# Reading an Antibody Interface on ClpS, Mutation by Mutation

Target, the ATP-dependent Clp protease adapter protein ClpS from *Spirochaeta thermophila*: MEDIAAREGTVAEEWTPLFEEEEAVEEETEVSEPEMYWVVLLNDDFTPMEFVVDILVDIFHKDRVEATKIMLTVHRTGKGKVATYPYDIAVTKVAQVHRRAREAGHPLRCTVEKA

Starting antibody Fv, with a heavy-chain domain (HC) and a light-chain domain (LC), each numbered sequentially from its first residue: VH: QVQLTESGPGLVAPSQSLSITCTVSGFSLTRSAIHWVRQPPGKGLEWLVVIWGAGIADYNSALKSRLSISKDNSKSQVFLKMNSLQTDDTAMYYCARGRNMDYWGQGTTLTVSS VL: DIELTQSPATLSVTPGDSVSLSCRASQSILTALHWYQQKSHESPRLLIKYADILESGIPSRFSGSGSGTDFTLSINSVETEDFGMYFCQQLLSTPYTFGGGTKLEIK

Predicted complex (target, then binder):
């Protein structure tokens, strides 16, 4: 959402005096709180529990106890919320999970949900 | 219909090797784990090994030097091999499906005796 | 290895009694505990997953509770088909050990 607004700017040219105005700072585009997204792991009956814990430790920096609790929540309820990030970071984390899982031959999936 | 069926030699001499097969139907080995569990006569259950859908295996460390597991996904078969058999390896051997071991075969008896 | 201690070793009851079976882990296994029933000359049958989730097709007189190190399987109003062995299993870390079992027998 916010990245679309920030990226749709037309390239501005030749207007040096306007480029020094602090009104771009007053727009607070860079200081606005981004919308946050949950990264959510989805249950499957194939991916080993230890692999899920390792993912949570390595990619999401959970300690092993917390990672194990999240993994058990995924298995018990069908999904588990892992952490919140701005959208671009959340999507990057999802891609990292999927890449690690495919390399190991596991069907583990995760997705994002608006927080 | 999910089914698992174990088959093996029945009687084996000490120091020989065991080879037993779990044949499955109603699900795909590429997407499901298979565990092996044994039960000596009149005793409890001992977990031996799991092979995951991707073909990775995790072994009971106490038996790892004597065990190997493999599978043929196209034949829906999982193979357990155990070397250097002793009389205390006498047991019923079961295979069980999935992370939760929700379906079990009927078991196959192994007797290790001279 | 994580040890599971089941007690009592044998429990003698009359049909209609309500009973509780104990499983204690040597270290915390959170909720990573399953319960199985094994009748004479049969394969184990999954009853309870993850300490307290009833497996599909299992009668509602069975229930599980606990977390950490202390777990309980309860049978409300035992029926004649319930006699047999009961095992707990931890699934937190390999080897995925079983308890020694509790025999439920008719008094």
């Amino acid at each position: 959402m916010e990245d679309i607004a920030a990226r749709e700017g037309t390239v501005a040219e030749e207007w040096t005096p306007l480029f020094e105005e602090e009104e771009a700072v007053e727009e607070e585009t860079e200081v606005s709180e981004p919308e946050m997204y949950w990264v959510v792991l989805l249950n499957d009956d194939f991916t080993p529990m230890e692999f899920v814990v390792d993912i949570l430790v390595d990619i999401f920096h959970k300690d092993r106890v917390e990672a194990t609790k999240i993994m058990l929540t995924v298995h018990r309820t069908g999904k588990g919320k892992v952490a919140t990030y701005p959208y671009d970071i959340a999507v990057t984390k999802v891609a990292q999970v999927h890449r690690r899982a495919r390399e190991a031959g596991h069907p583990l999936r995760c997705t994002v949900e608006k927080a | 219909q999910v089914q698992l069926t174990e088959s093996g030699p029945g009687l084996v001499a000490p120091s020989q090797s065991l080879s037993i097969t779990c044949t499955v139907s109603g699900f795909s080995l590429t997407r499901s784990a298979i565990h092996w569990v044994r039960q000596p006569p009149g005793k409890g259950l001992e977990w031996l090994v799991v092979i995951w859908g991707a073909g990775i295996a995790d072994y009971n460390s106490a038996l790892k030097s004597r065990l190997s597991i493999s599978k043929d996904n196209s034949k829906s078969q999982v193979f357990l091999k155990m070397n250097s058999l002793q009389t205390d390896d006498t047991a019923m051997y079961y295979c069980a499906r999935g992370r939760n071991m929700d379906y079990w075969g009927q078991g196959t008896t192994l007797t290790v005796s001279s | 290895d994580i040890e599971l201690t089941q007690s009592p070793a044998t429990l003698s009851v009359t049909p209609g009694d309500s009973v509780s079976l104990s499983c204690r882990a040597s270290q915390s296994i959170l909720t990573a505990l399953h319960w199985y029933q094994q009748k004479s000359h049969e394969s184990p049958r999954l009853l309870i997953k993850y300490a307290d989730i009833l497996e599909s097709g299992i009668p509602s007189r069975f229930s599980g509770s606990g977390s950490g190190t202390d777990f309980t399987l309860s049978i409300n109003s035992v029926e004649t088909e319930d006699f047999g062995m009961y095992f707990c299993q931890q699934l937190l870390s390999t080897p995925y050990t079983f308890g020694g079992g509790t025999k439920l027998e008719i008094k």

No experimental measurements were used here; the structures and the binding effects alike are computational predictions.

## CDR-L1 and the heavy-chain loops

The first round changed LC Thr31 to Ile, in CDR-L1. The mutation was predicted to be deleterious, so the starting design remained the current lead. Thr31 had made only light contact with target Leu72 and Arg76, and the mutant could not be placed reliably against the target. Ile is bulkier than Thr and lacks its hydroxyl group, but so slight a contact does not explain the drop.

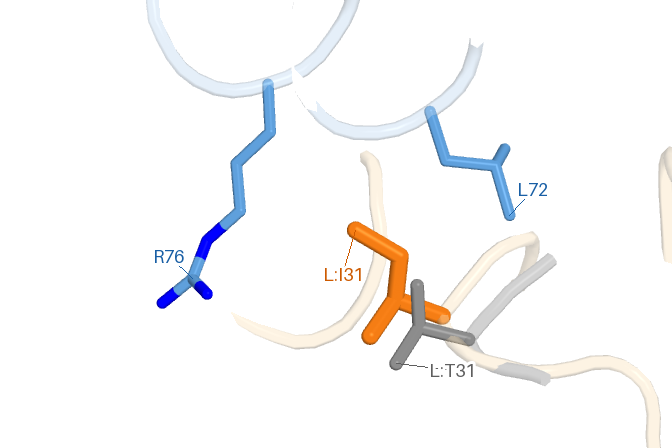
LC Thr31 to Ile in CDR-L1, drawn with target Leu72 and Arg76; the old side chain is gray, the new one orange and the target's residues blue. Here and below, any dashes link polar atoms that lie close in one sampled model; the text counts only contacts that most of the models share.

The second round took HC Ile56 to Tyr, in CDR-H2. This was predicted to destabilize the complex severely, and the current lead stayed as it was. Ile56 had no steady contact with the target, so no established interaction was there to lose. With Tyr in its place, however, the model no longer gave a dependable arrangement of the two proteins. Tyr is much larger than Ile, and a plausible inference is that this spot has little room for the extra bulk.

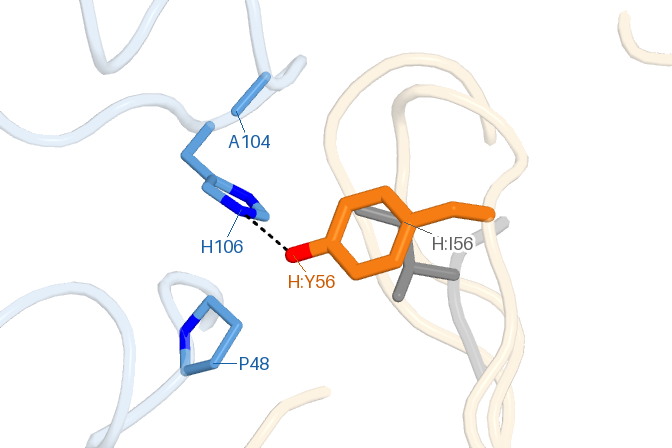
HC Ile56 to Tyr in CDR-H2, drawn with target Pro48, Ala104 and His106.

Two mutations were made together in the third round: HC Arg31 to Ser, in CDR-H1, and HC Arg99 to Gln, in CDR-H3. Predicted binding was far weaker, and the pair was not carried forward. In the current lead, Arg31 lay against target Phe46. Arg99 was busier: it formed a salt bridge with target Asp45, hydrogen-bonded to the backbone of target Asp44 and Thr47, and rested on target Asp45, Met49 and His75. No trustworthy bound structure emerged for the double mutant. Both replacements are shorter and uncharged, so either could have given up important contacts; the round cannot say which mutation did the harm.

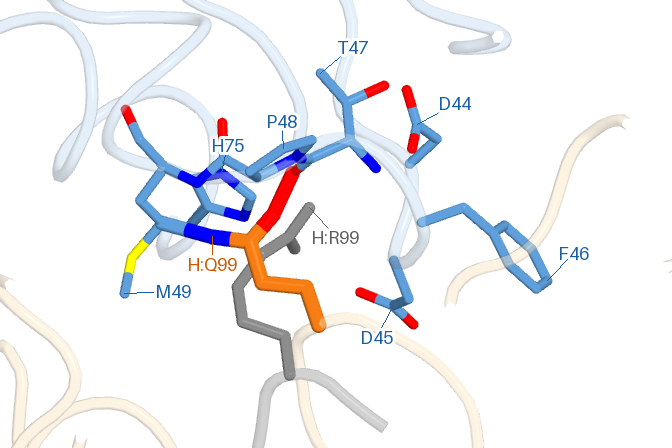
HC Arg99 to Gln in CDR-H3, drawn with target Asp44, Asp45, Phe46, Thr47, Pro48, Met49 and His75.

## CDR-L2 beside target Arg76

In the fourth round, LC Asp52 became Asn, in CDR-L2. Predicted binding was stronger, and the mutant became the current lead. Asp52 had formed a salt bridge with target Arg76; Asn52 kept hold of the same residue through a hydrogen bond instead. Elsewhere, HC Arg99 lost its hydrogen bond to the backbone of target Thr47. Counting contacts would not have foretold this gain. One possible reason is that a neutral amide gives up its surrounding water more cheaply than a charged carboxylate does.

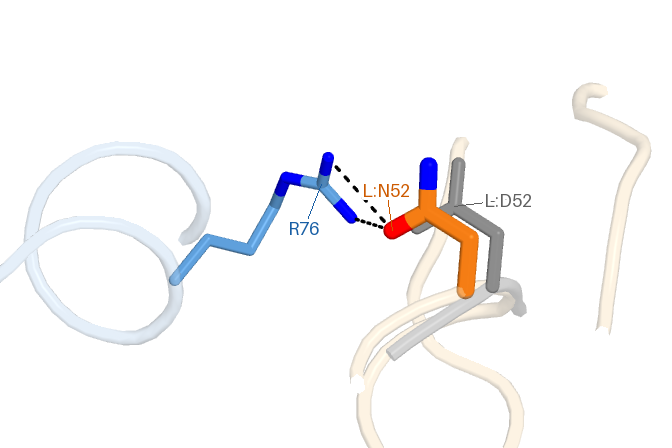
LC Asp52 to Asn in CDR-L2, drawn with target Arg76.

The fifth round replaced LC Tyr50, also in CDR-L2, with Arg. The change was predicted to be highly damaging, and the current lead kept its Tyr. That Tyr lay across target Leu72, His75 and Arg76, while its backbone hydrogen-bonded to Arg76. The Arg mutant had no dependable placement. The likely problem is chemical: Arg replaces an aromatic ring with a positive charge, close to a target residue that is itself positively charged.

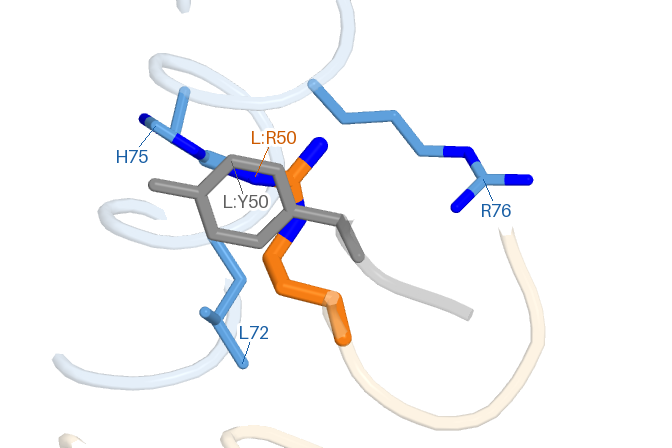
LC Tyr50 to Arg in CDR-L2, drawn with target Leu72, His75 and Arg76.

## The light-chain rim, from target Glu50 to Lys69

Round six turned to CDR-L3, changing LC Thr94 to His. The mutation was predicted to be neutral, and the current lead was kept. Thr94 had no steady contact with the target, whereas His94 reached target Glu50, both touching it and hydrogen-bonding to it. HC Arg31 also came to rest on target Pro107, and HC Arg99 regained its hydrogen bond to the backbone of target Thr47. These added contacts brought no predicted gain, perhaps because a polar bond at the interface must first repay the water it displaces.

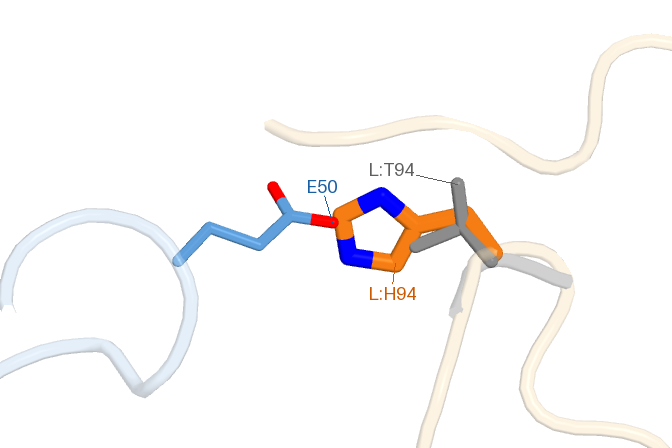
LC Thr94 to His in CDR-L3, drawn with target Glu50.

Round seven paired HC Asp58 to Tyr, in CDR-H2, with LC Tyr50 to Arg. The pair was predicted to bind far more weakly, and neither mutation entered the current lead. HC Asp58 had sat close to target Glu50, two negative charges near each other. LC Tyr50 still held its place over target Leu72, His75 and Arg76. The double mutant could not be docked with any certainty. Arg50 had already been predicted to be damaging by itself, so it may account for the loss, but this round says little about Tyr58.

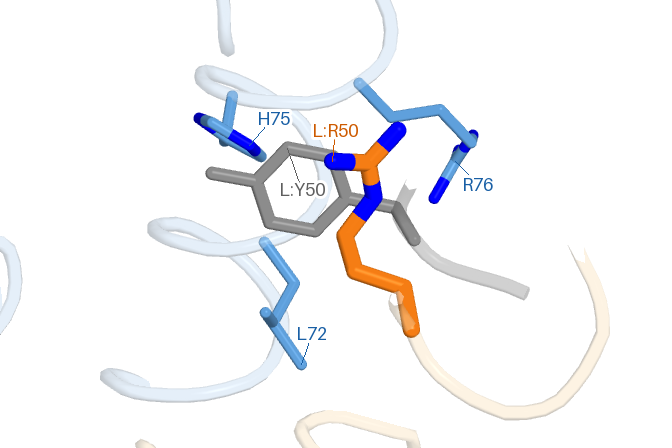
LC Tyr50 to Arg, from the round that paired it with HC Asp58 to Tyr, drawn with target Leu72, His75 and Arg76.

In round eight, LC Leu30 was changed to Phe, in CDR-L1. It was predicted to be tolerated, with no real difference from the current lead, which did not change. Leu30 rested on target Thr68, Lys69 and Leu72; Phe30 covered the same three and added target Val65. HC Arg99 again recovered its hydrogen bond to the backbone of target Thr47. Both side chains are hydrophobic, which probably explains why one could stand in for the other.

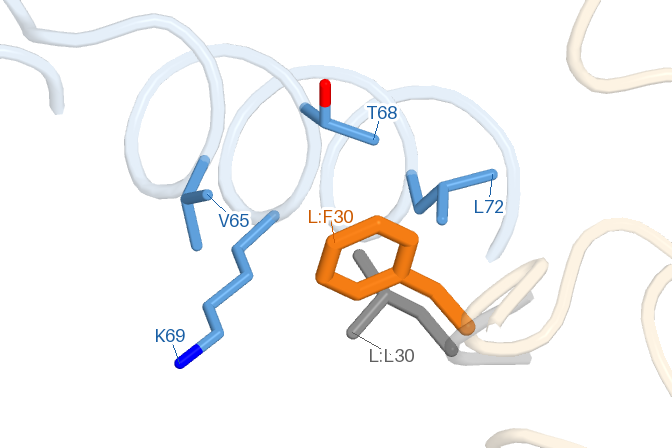
LC Leu30 to Phe in CDR-L1, drawn with target Val65, Thr68, Lys69 and Leu72.

Round nine combined LC Leu30 to Phe with LC Thr94 to His. Together they were predicted to bind more weakly than the current lead, which was retained. Yet the model showed more contacts, not fewer. Phe30 reached target Val65 as before, and His94 again hydrogen-bonded to target Glu50. LC Tyr96 formed a hydrogen bond to Glu50 as well, HC Ser32 touched target Phe46, and HC Arg99 bonded to the backbone of target Thr47. The contacts therefore do not explain the result. The lesson is that two mutations, each predicted to be neutral alone, need not be neutral together.

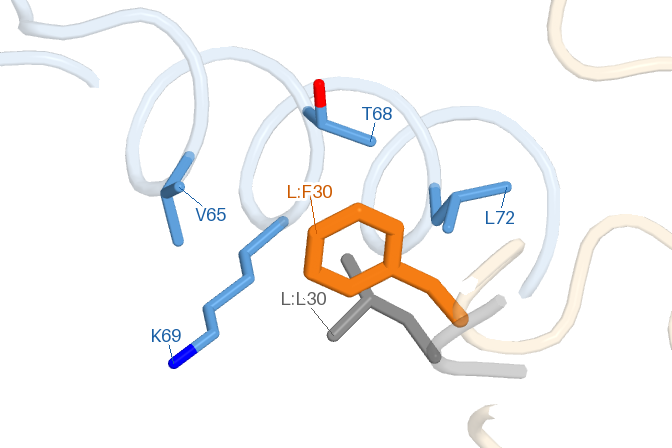
LC Leu30 to Phe, from the round that paired it with LC Thr94 to His, drawn with target Val65, Thr68, Lys69 and Leu72.

Round ten joined LC Leu30 to Phe with LC Tyr50 to Arg. The combination was predicted to be severely destabilizing, and the current lead stood. Leu30 and Tyr50 both contacted target Leu72, so the pair altered two neighboring parts of the surface at once. The model offered no convincing bound structure. Phe30 had been tolerated without Arg50, so the added positive charge near target Arg76 is the more likely source of trouble.

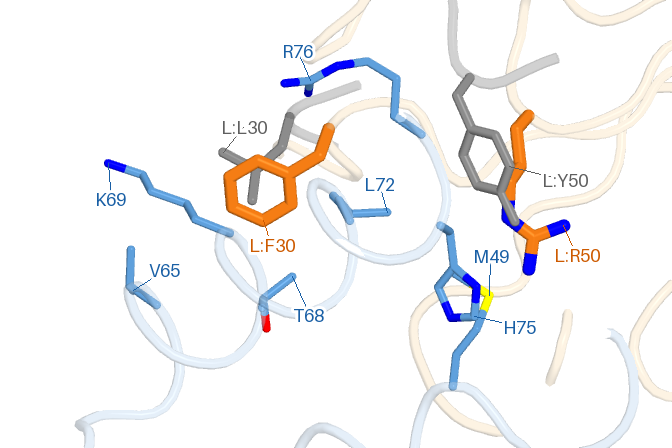
LC Leu30 to Phe and LC Tyr50 to Arg, drawn with target Met49, Val65, Thr68, Lys69, Leu72, His75 and Arg76.

## CDR-H2 and CDR-H3 across target Asp45 to Glu50

Round eleven tested HC Asp58 to Tyr without a partner. It was predicted to be advantageous and became the current lead, joining LC Asn52. Where Asp58 had placed a negative charge near target Glu50, Tyr58 lay against that residue. Around it, HC Trp52 gained contact with target Phe46 and Thr47, and HC Arg99 gained a hydrogen bond to target His75 while no longer resting on target Asp45. Relief from the repulsion between like charges is the simplest explanation for the gain.

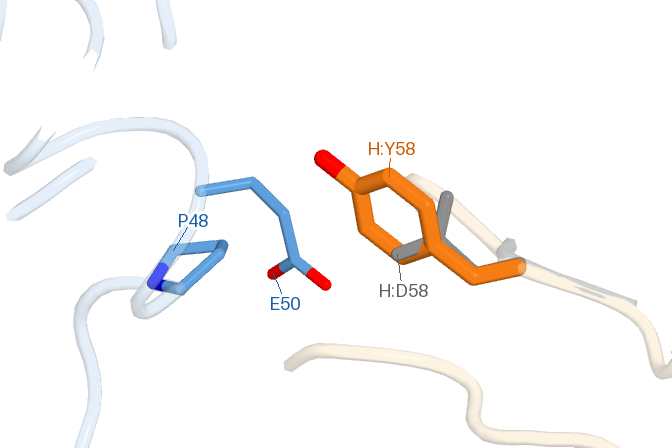
HC Asp58 to Tyr in CDR-H2, drawn with target Pro48 and Glu50.

In round twelve, HC Arg99 was cut back to Ala. Predicted binding was far weaker, and the current lead kept Arg99. That side chain had formed a salt bridge with target Asp45, hydrogen bonds to target Asn43 and His75 and to the backbone of target Asp44, and contact with target Met49 and His75. With Ala, the pose could no longer be trusted. Ala has only a single methyl group, probably too little to fill the space that Arg99 had occupied.

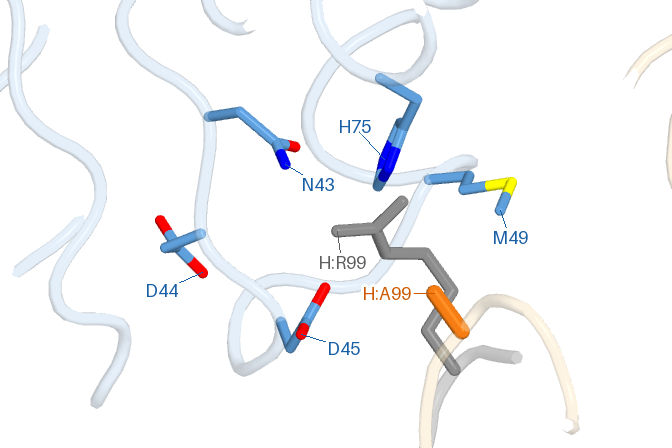
HC Arg99 to Ala in CDR-H3, drawn with target Asn43, Asp44, Asp45, Met49 and His75.

## The light-chain loops together

Round thirteen brought together LC Tyr50 to Arg and LC Thr94 to His. The pair was predicted to be highly deleterious, and the current lead was unchanged. Tyr50 still covered target Leu72, His75 and Arg76, while Thr94 only grazed target Glu50. The double mutant had no clear position on the target. As His94 had been predicted to be neutral alone, Arg50 and its like charge near target Arg76 are again the likelier cause.

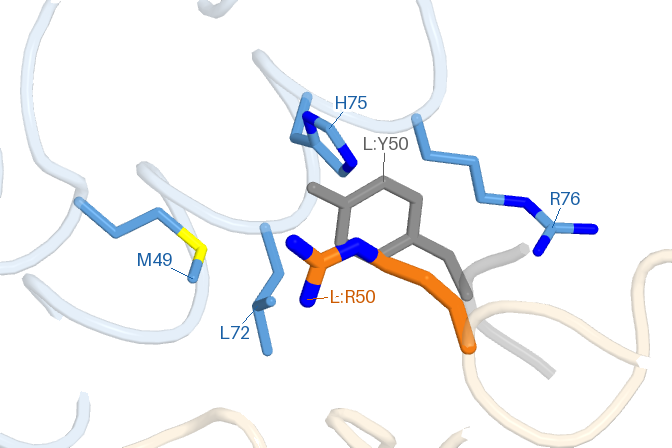
LC Tyr50 to Arg, from the round that paired it with LC Thr94 to His, drawn with target Met49, Leu72, His75 and Arg76.

Round fourteen repeated LC Leu30 to Phe, now in a current lead that carried HC Tyr58. Once more it was predicted to be neutral, and Leu30 stayed. Phe30 kept the contacts with target Thr68, Lys69 and Leu72 and again added Val65. A larger hydrophobic side chain appears acceptable here, but the extra contact earned no predicted benefit.

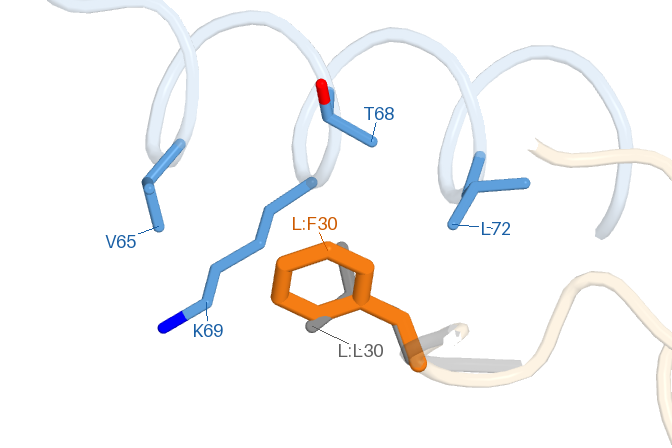
LC Leu30 to Phe in the lead carrying HC Tyr58, drawn with target Val65, Thr68, Lys69 and Leu72.

Round fifteen changed LC Ile53 to Met, in CDR-L2. The mutation was predicted to be tolerated, no better and no worse, so the current lead kept Ile53. Both side chains rested on target Arg76. They are hydrophobic and not very different in size, which fits the flat result.

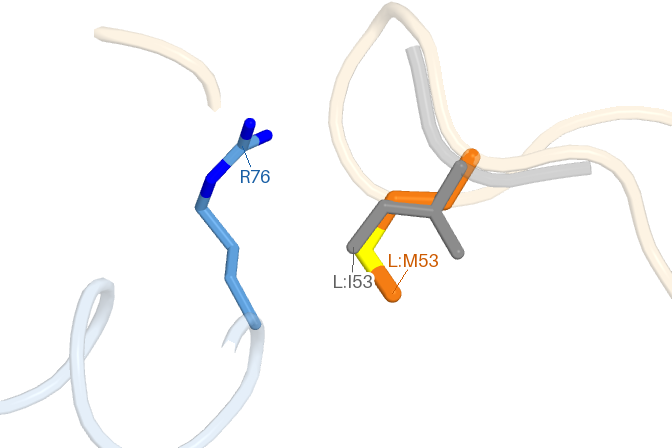
LC Ile53 to Met in CDR-L2, drawn with target Arg76.

## HC position 99 and LC position 50

Round sixteen made two mutations at once: HC Arg99 to Leu, in CDR-H3, and LC Tyr50 to Phe, in CDR-L2. The pair was predicted to bind more tightly, and it replaced the current lead. Leu99 gave up Arg99's salt bridge and hydrogen bonds but lay against target Asp45, Met49 and His75. Phe50 stayed on target Leu72, His75 and Arg76, added Met49, and kept the backbone hydrogen bond to Arg76. Meanwhile, HC Tyr58 lost its contact with target Glu50, and LC Tyr96 lost its contact with Met49. Two more hydrophobic side chains may suit the area around Met49 and Leu72, but no round separated them, so the credit stays shared.

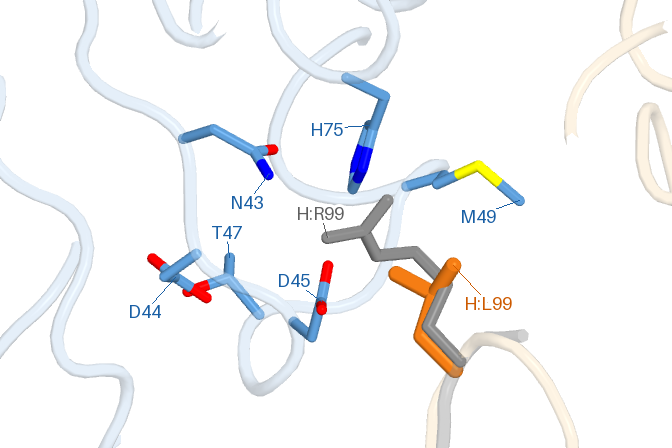
HC Arg99 to Leu in CDR-H3, drawn with target Asn43, Asp44, Asp45, Thr47, Met49 and His75.

## The final design

The last lead was the best overall, and its predicted binding was far stronger than that of the starting design. It carried LC Asp52 to Asn, HC Asp58 to Tyr, HC Arg99 to Leu and LC Tyr50 to Phe: VH: QVQLTESGPGLVAPSQSLSITCTVSGFSLTRSAIHWVRQPPGKGLEWLVVIWGAGIAYYNSALKSRLSISKDNSKSQVFLKMNSLQTDDTAMYYCARGLNMDYWGQGTTLTVSS VL: DIELTQSPATLSVTPGDSVSLSCRASQSILTALHWYQQKSHESPRLLIKFANILESGIPSRFSGSGSGTDFTLSINSVETEDFGMYFCQQLLSTPYTFGGGTKLEIK

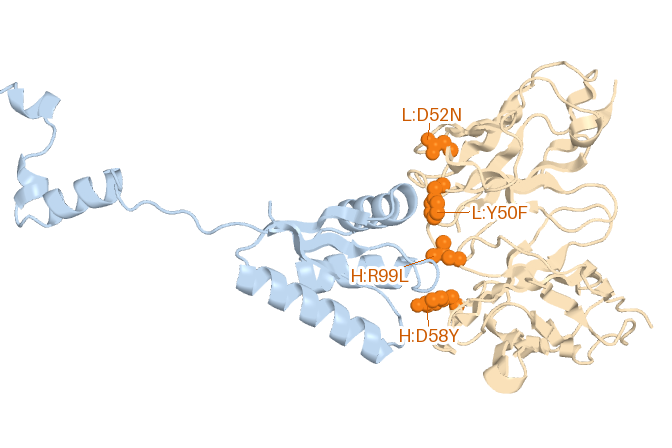
The whole final complex, with the target in pale blue, the binder in pale orange and the side chains that differ from the start as orange spheres.

## What this target wants from a binder

The predictions favor an aromatic, uncharged side chain at LC position 50, over target Leu72, His75 and Arg76. Tyr served well, and Phe did so in a winning pair. Arg was predicted to be severely damaging every time, alone or in company. Next to it, at LC position 52, the predictions prefer neutral Asn, hydrogen-bonded to target Arg76, over charged Asp.

HC position 99 appears to need a side chain with real bulk against target Met49 and His75. Ala was predicted to be very damaging. Leu succeeded without Arg's charge, though only alongside LC Phe50, and Gln failed only alongside HC Ser31, so its own effect is unknown.

At HC position 58, near target Glu50, the predictions favor Tyr over a negative charge. In the final model Tyr58 rests on target Pro48 instead, so contact with Glu50 itself does not seem essential. HC position 56 is a poor place for a bulky Tyr.

The light-chain rim is more forgiving. Leu or Phe at LC position 30 and Ile or Met at LC position 53 were predicted to perform alike, which points to hydrophobic side chains at both. His at LC position 94 was neutral alone but unfavorable with Phe30, and Ile at LC position 31 is best avoided.

Above all, extra contacts did not reliably mean stronger predicted binding. The predictions favor fitting charge, size and polarity to the neighboring target residues, and testing combinations directly.